Side-chain swaps in a minibinder against a septum formation initiator

The target is a protein from Rhodoplanes serenus annotated as a septum formation initiator, or possibly one domain of it.

Target sequence: MSECLVVLSAATAADVLAALRSRFRVTSALPPRLAVVDVDDAEAESALARLRATPGVEAVVADPAAPIPGGLTADELLFVDAWRQRPALRSKARPGEGLPWDAEGFEPPDRPRRR

The binder is a minibinder of 86 residues with three helices.

Starting sequence: GKEERRALLRRYARKIREYPRWFERAGGPSPDRLERALYNVTRMLNHFLDVSAWVDPGDPEELELAIRVLRLFRELRQALRARLAQ

In silico complex, binder last:
């Protein structure tokens, strides 16, 4: 599974984000323009083609190391920076190699399960 | 609902701000402790990215909180990396 960055047109972003959520697994988003979609590696070319063909999608970036489209705000670039770091997280996610996630003073809040 | 999402975002911000105090209270800096801290903060950032999938695009207050959380994560990770490089 790979997470792709999707850049949306600001004019239609809410409608496009809803459409993405109905067709793909959206794992993160920063409205109005940014979403991250989880794509099966076995179907990556087909999924990327479908994402790029979706109306209101301005760009799809599959490789975290690839250049990103221009025209993003400073706030949007913070989100992109966070997205770029997720592959490193996954490569280092082995039990027992750090402080527990529930350590005093560092317990992350739970993710909402449903909306 | 909306209040629950905002409370969650504020808890993230609070946890990130409190982390340096906890780190110093638990012991002195060492490369091993700094690498573990960077790993754990990065795991928390990963969890926050999953939470961001549901931020309401029509709520500017939620968006501002989410951006603030991202900035706090970036600053903390940068500080830990700088200390590790010493």
């Amino acid at each position: 599974m790979s997470e792709c960055l999707v850049v949306l047109s600001a004019a239609t972003a809410a409608d496009v984000l809803a459409a993405l959520r109905s067709r793909f697994r959206v794992t993160s988003a920063l409205p109005p323009r940014l979403a991250v979609v989880d794509v099966d590696d076995a179907e990556a070319e087909s999924a990327l083609a479908r994402l790029r063909a979706t109306p209101g999608v301005e760009a799809v970036v599959a490789d975290p190391a690839a250049p990103i489209p221009g025209g993003l705000t400073a706030d949007e670039l913070l989100f992109v920076d966070a997205w770029r770091q997720r592959p490193a997280l996954r490569s280092k996610a082995r039990p027992g190699e750090g402080l527990p996630w529930d350590a005093e003073g560092f317990e992350p809040p739970d993710r909402p399960r449903r909306r | 609902g909306k209040e629950e999402r905002r409370a969650l975002l504020r808890r993230y911000a609070r946890k990130i701000r409190e982390y340096p105090r906890w780190f110093e209270r638990a012991g002195g800096p060492s490369p091993d402790r700094l690498e573990r801290a960077l790993y754990n903060v990065t795991r928390m950032l990963n969890h926050f990215l999953d939470v961001s999938a549901w931020v309401d695009p029509g709520d500017p207050e939620e968006l501002e909180l989410a951006i603030r959380v991202l900035r706090l994560f970036r600053e903390l990770r940068q500080a830990l990396r700088a200390r590790l490089a010493q």

The site spans a target strand around Ser28, a helical stretch from Asp75 to Lys92, and a long loop that includes Trp101 and Phe106. Every structure and outcome here is a computer prediction of binding, not a measurement. Each variant is compared with the incumbent, the best design so far, and swapped residues always belong to the binder.

The first variant changes Arg5 to Tyr, Lys15 to Met and Leu70 to Arg. Arg5 has no lasting contact, Lys15 grazes the target's loop around Phe106, and Leu70 rests on the target's Leu78. The variant underperforms badly in silico, with no reliable binding geometry. A charge forced against Leu78 is a plausible cause, though the swaps cannot be separated.

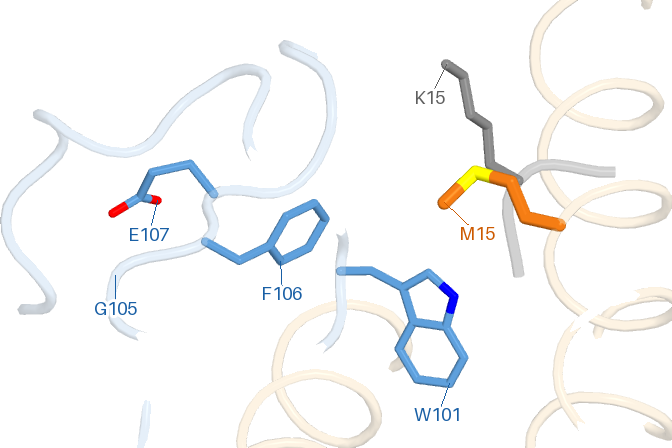
Lys15 to Met near the target's Trp101, Phe106 and Glu107, with the old side chain gray, the new one orange and target residues blue. The close-ups each come from a single predicted structure, whose polar contacts are dashed; the text goes by what most predictions agree on, which may be fewer bonds.

Next come Arg5 to Glu, Leu8 to Ile, Tyr39 to Lys and Ser52 to Lys. Arg5 is free, Leu8 meets the target's Pro109, Tyr39 skims its Lys92 and Arg94, and Ser52 hydrogen-bonds to its Ala29 backbone. The modelled interface deteriorates sharply, and its arrangement becomes uncertain. Lysine may be too long to replace a serine so close to the strand.

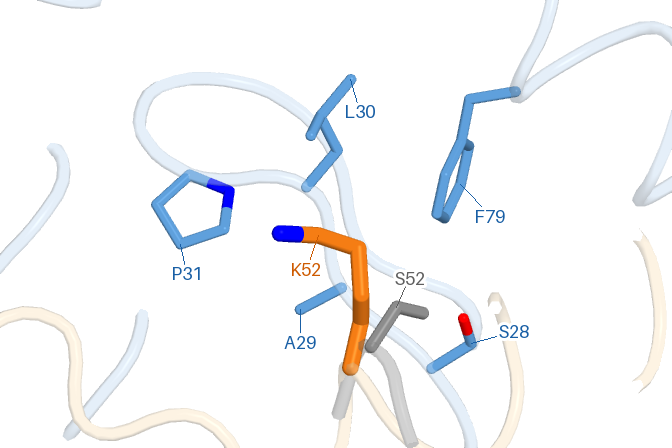
Ser52 to Lys beside the target's Ser28, Ala29 and Leu30.

Another variant combines Tyr39 to Asp, Trp54 to Gln, Ile67 to Val and Arg77 to Ala. Both aromatics touch the target only lightly, while Ile67 lies against its Asp75 and Arg77 hydrogen-bonds to its Gln85. Predicted binding is essentially unchanged. Asp39 forms a salt bridge with the target's Arg94, Val67 still reaches Asp75, and positions 54 and 77 lose contact. The bond to Gln85 seems dispensable, unless the new bridge offsets its loss.

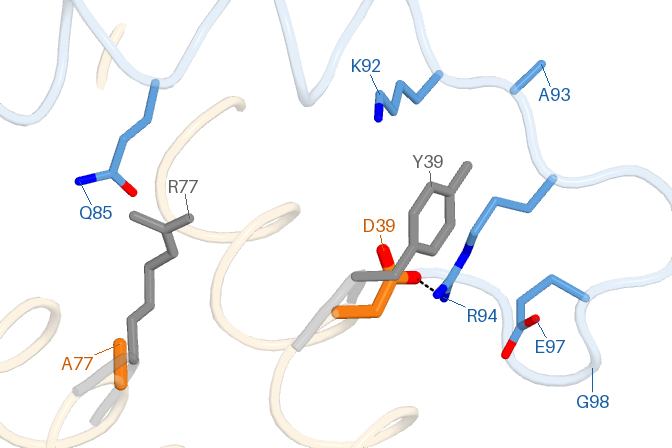
Tyr39 to Asp and Arg77 to Ala, with the target's Gln85, Lys92 and Arg94.

Lys15 to Arg is then tried with Asn46 to Gly, His47 to Lys and Val51 to Leu. Asn46 hydrogen-bonds to the target's Arg86, Val51 leans on its Arg111, and Lys15 and His47 brush its long loop. The variant ties with the incumbent in silico. The binder shifts, Gly46 gives up the bonds, and positions 47 and 51 disengage. Arg15 and the binder's Tyr19 now lie against the target's Trp101, which may compensate.

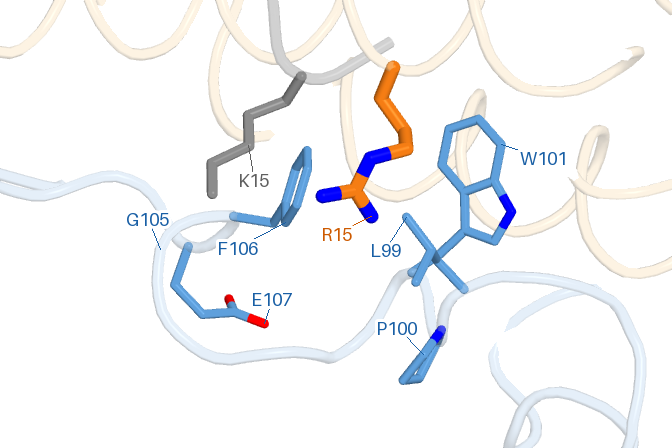
Lys15 to Arg among the target's Trp101, Phe106 and Glu107.

The next swaps are Arg11 to Gln, Tyr19 to Leu and Ala53 to Glu. Arg11 grazes the target's Pro109, Tyr19 contacts its Phe106, and Ala53 sits against its Thr27 and Ser28, with a backbone bond to its Arg21. This set is predicted to impair binding, and no dependable complex emerges. Losing an aromatic partner for Phe106 or enlarging the residue beside the strand could each contribute.

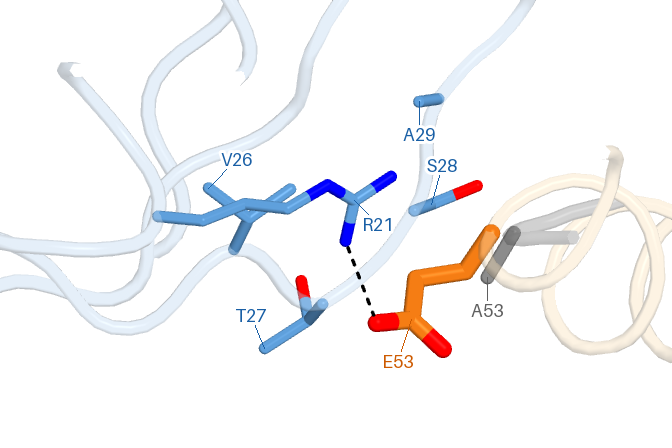
Ala53 to Glu beside the target's Arg21, Thr27 and Ser28.

Tyr39 to Gln, Asn46 to Tyr and Arg77 to Val follow, replacing a light contact near the target's Lys92 and the residues bonded to its Arg86 and Gln85. The variant underperforms in silico and cannot be placed with confidence. Since glycine was tolerated at 46, tyrosine's bulk is a likelier problem there than the lost bonds.

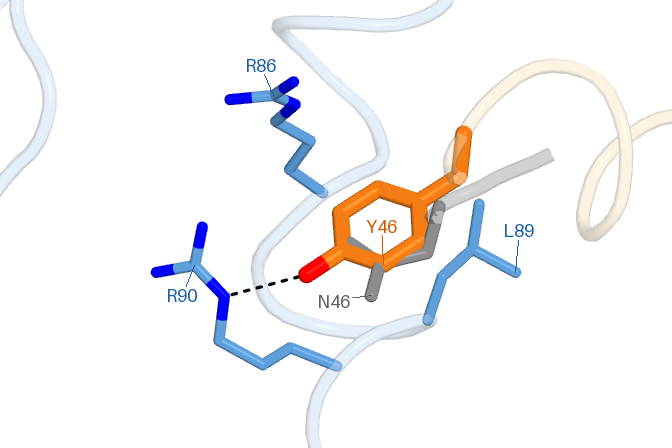
Asn46 to Tyr near the target's Arg86, Leu89 and Arg90.

A further variant takes Tyr19 to Phe, Leu49 to Lys and Leu63 to Tyr. Tyr19 meets the target's Phe106, Leu49 nestles among its Phe79, Ala82 and Arg86, and Leu63 skims its Leu30 and Pro31. Binding is predicted to be severely impaired, with no trustworthy geometry. Lysine at 49 would put a charge in a largely nonpolar hollow, next to an arginine.

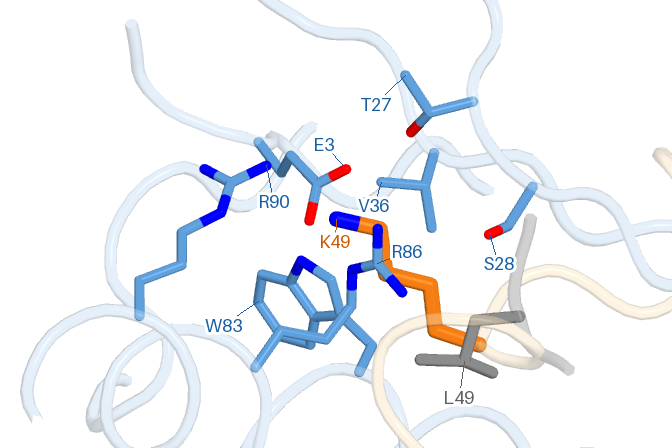
Leu49 to Lys, laid onto the incumbent's pose, near the target's Ser28, Trp83 and Arg86.

Leu8 to Phe, Leu49 to Ala and Ala53 to Ile alter the contacts with the target's Pro109, the hollow by its Phe79, and its strand, respectively. The modelled interface deteriorates greatly and has no well-defined arrangement. Alanine probably leaves the hollow underfilled, while branched isoleucine may crowd the strand.

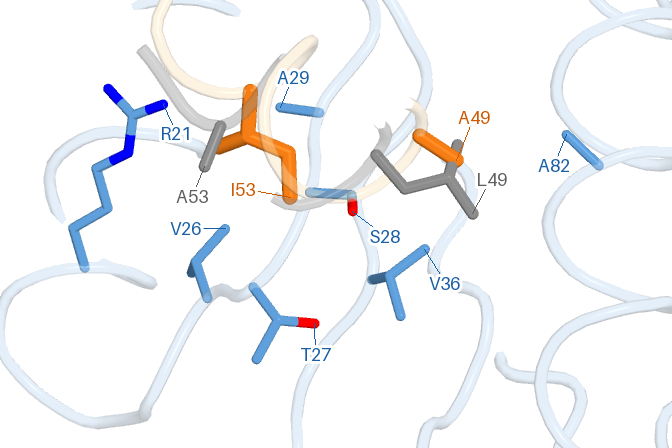
Leu49 to Ala and Ala53 to Ile, laid onto the incumbent's pose, with the target's Thr27, Ser28 and Ala82.

Tyr12 to Phe comes with Thr42 to Glu and Val55 to Leu. The old residues rest on the target's Pro109, Leu89 and Pro31, respectively. The variant outperforms by a wide margin in silico and becomes the incumbent, carrying all three swaps forward. The binder shifts, bringing Phe12 and Lys15 against the target's Trp101. Leu55 keeps the Pro31 contact and gains a backbone hydrogen bond to the target's Arg21, while Glu42 makes only glancing contact. Better cover of the tryptophan and a firmer hold near Pro31 could both help, but no swap can be credited alone.

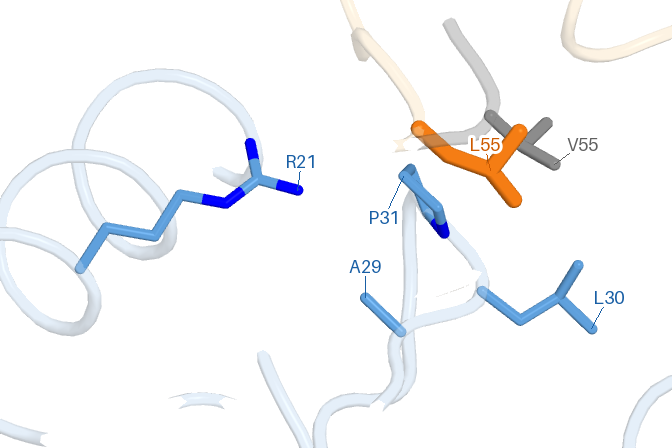
Val55 to Leu beside the target's Arg21, Leu30 and Pro31.

From this design, Trp22 goes to Val, Leu49 to Asn and Leu55 to Asn. Trp22 lies on the target's Pro108, Leu49 occupies the hollow, and Leu55 covers the target's Pro31. The swaps are predicted to impair binding heavily, leaving the binder's placement unresolved. They remove nonpolar surface from three separate patches, which probably explains the loss.

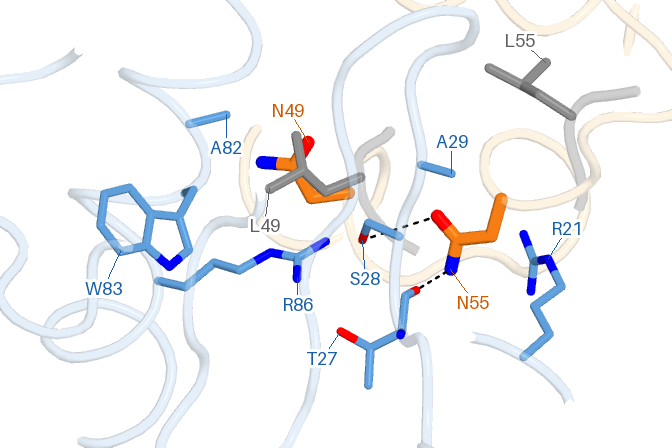
Leu49 to Asn and Leu55 to Asn, with the target's Arg21, Ala82 and Arg86.

Leu45 to Tyr, Leu49 to Phe, Leu55 to Gln and Ile67 to Lys are tried together. The old side chains touch the target's Leu78 and Ala82, its hollow, its Pro31 and its Leu30, in that order. The variant underperforms markedly in silico. Tyr45 bonds to the target's Asp81, Phe49 reaches its Val36 and Trp83, and Lys67 pairs with its Asp75. However, Gln55 leaves Pro31, and the binder's Ser52 loses its bond to the strand. The new contacts apparently cannot make up for loosening this edge.

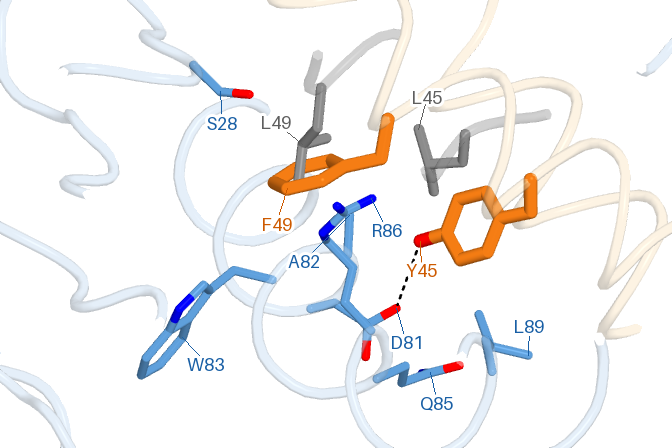
Leu49 to Phe and Leu45 to Tyr, with the target's Asp81, Ala82 and Trp83.

The next variant has Glu3 to Arg, Arg43 to Gln, His47 to Glu and Leu63 to Ile. Glu3 is free, Arg43 bonds to the target's Glu97 backbone, His47 touches its Trp101, and Leu63 its Pro31. The modelled interface improves, and the new incumbent keeps all four swaps. Gln43 bonds to the target's Leu89 backbone, Glu47 adds a hydrogen bond to Trp101, and the binder's Glu42 now pairs with the target's Lys92. Ile63 stays on Pro31, and Arg3 remains free. The polar links may together steady the binder's second helix.

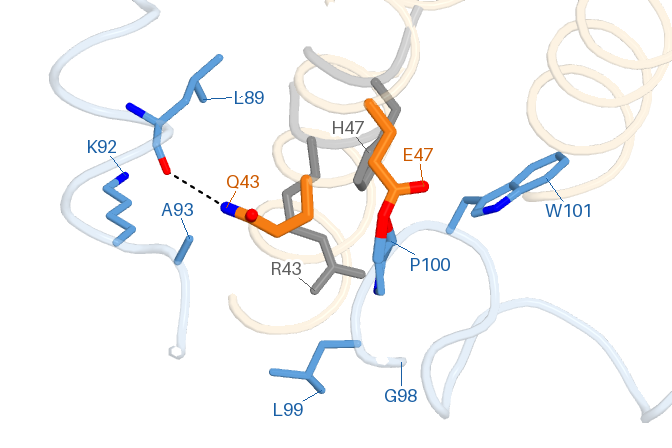
Arg43 to Gln and His47 to Glu, with the target's Leu89, Ala93 and Trp101.

Glu18 to Asp joins Trp22 to Tyr, Asn46 to Tyr and Arg71 to Phe. Glu18 has no regular partner, Trp22 spans the target's Gly105 to Pro108, Asn46 bonds to its Arg86, and Arg71 pairs with its Asp75. The combination is predicted to impair binding. Tyr22 touches only the target's Phe106, Tyr46 turns to its Arg90, and Phe71 trades the salt bridge for contact with its Leu78. Thinner coverage of the loop and the lost charge pair are both plausible costs.

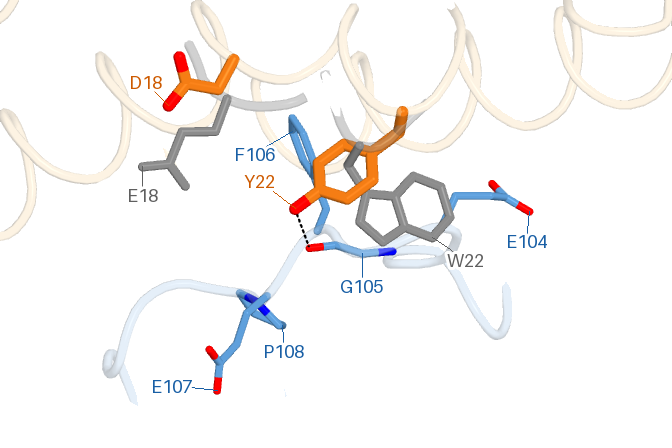
Trp22 to Tyr and Glu18 to Asp, with the target's loop from Glu104 to Pro108.

Glu47 to Asp, Ile67 to Glu and Arg77 to Glu come next. Glu47 bonds to the target's Trp101, Ile67 touches its Leu30 and Asp75, and Arg77 bonds to its Gln85. The modelled interface holds about level, so the incumbent stays. Asp47 loses contact, Glu67 sits near the like-charged Asp75, and Glu77 keeps the bond. These positions seem forgiving, and the Glu47 bond alone is unlikely to explain the earlier gain.

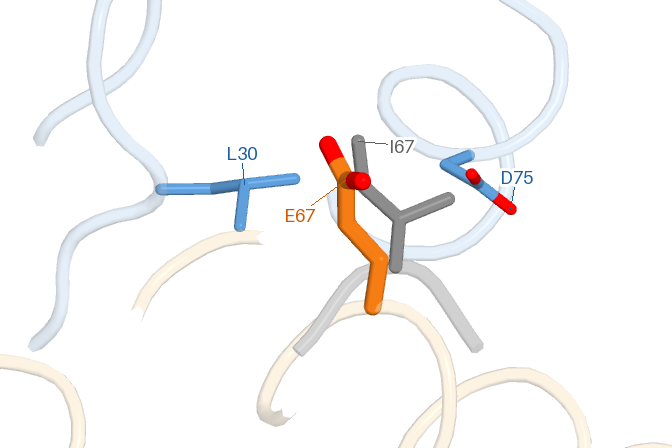
Ile67 to Glu beside the target's Leu30 and Asp75.

Another set is Tyr39 to Phe, Glu47 to Tyr, Ala53 to Glu and Leu55 to Phe. The old residues contact the target's Lys92, Trp101, Thr27, and Leu30 and Pro31, respectively. In silico, the variant underperforms. The binder shifts, and although Tyr47 stays on Trp101 and Glu53 on Thr27, Phe55 leaves Leu30 and Pro31. Phe39 slips off Lys92, and the binder's Glu42 and Gln43 lose their polar links. Larger residues by the strand may be displacing the helix.

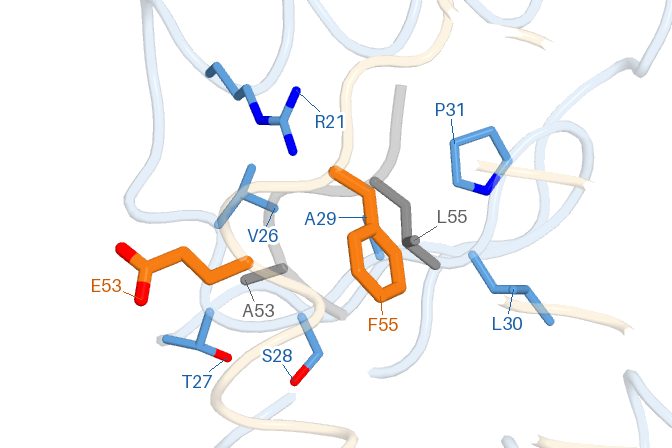
Ala53 to Glu and Leu55 to Phe, with the target's Arg21, Thr27 and Pro31.

Tyr39 to Phe is also tried with Leu49 to Trp, Pro57 to Glu and Ile67 to Val. Tyr39 lies on the target's Lys92, Leu49 fills the hollow, Pro57 meets its Ala14, Leu17 and Pro31, and Ile67 its Leu30 and Asp75. The modelled interface deteriorates steeply. Trp49 reaches further, even bonding to the target's Glu3, while Glu57 loses Leu17 and the binder's Lys15 and Trp22 lose loop contacts. An oversized residue in the hollow may disturb the fit elsewhere.

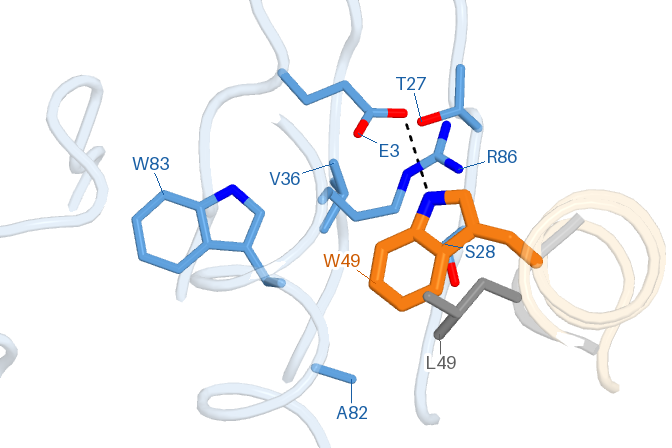
Leu49 to Trp among the target's Glu3, Val36, Trp83 and Arg86.

The best design overall carries Glu3 to Arg, Tyr12 to Phe, Thr42 to Glu, Arg43 to Gln, His47 to Glu, Val55 to Leu and Leu63 to Ile. It far outperforms the start in silico, with a confidently modelled interface.

Final sequence: GKRERRALLRRFARKIREYPRWFERAGGPSPDRLERALYNVEQMLNEFLDVSAWLDPGDPEEIELAIRVLRLFRELRQALRARLAQ

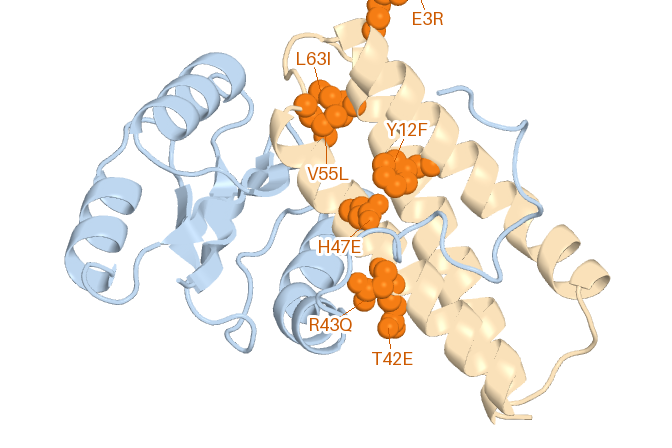
The whole final complex, with the target pale blue, the binder pale orange and side chains that differ from the start as orange spheres.

The predictions favor leucine at binder position 49, against the target's Phe79, Ala82 and Arg86. Every variant with a smaller, polar, charged or aromatic residue there fares far worse, though always alongside other swaps. Beside the target's strand they favor small residues, Ser52 and Ala53, and around its Pro31 and Leu78 nonpolar ones, namely Leu55, Pro57, Ile63 and Leu70. The target's loop around Trp101 and Phe106 appears to want aromatic cover from the binder's Phe12, Tyr19 and Trp22.

On the polar side, the favored design matches the binder's Glu42 with the target's Lys92, Gln43 with its Leu89 backbone, Asn46 and Asp50 with its Arg86, and Arg71 with its Asp75. Binder positions 47, 67 and 77 accept some variation. The predictions argue against bulk at 46, 49 and 53, against polar residues on the nonpolar patches, and against adding contacts in one place at the expense of the fit across the site.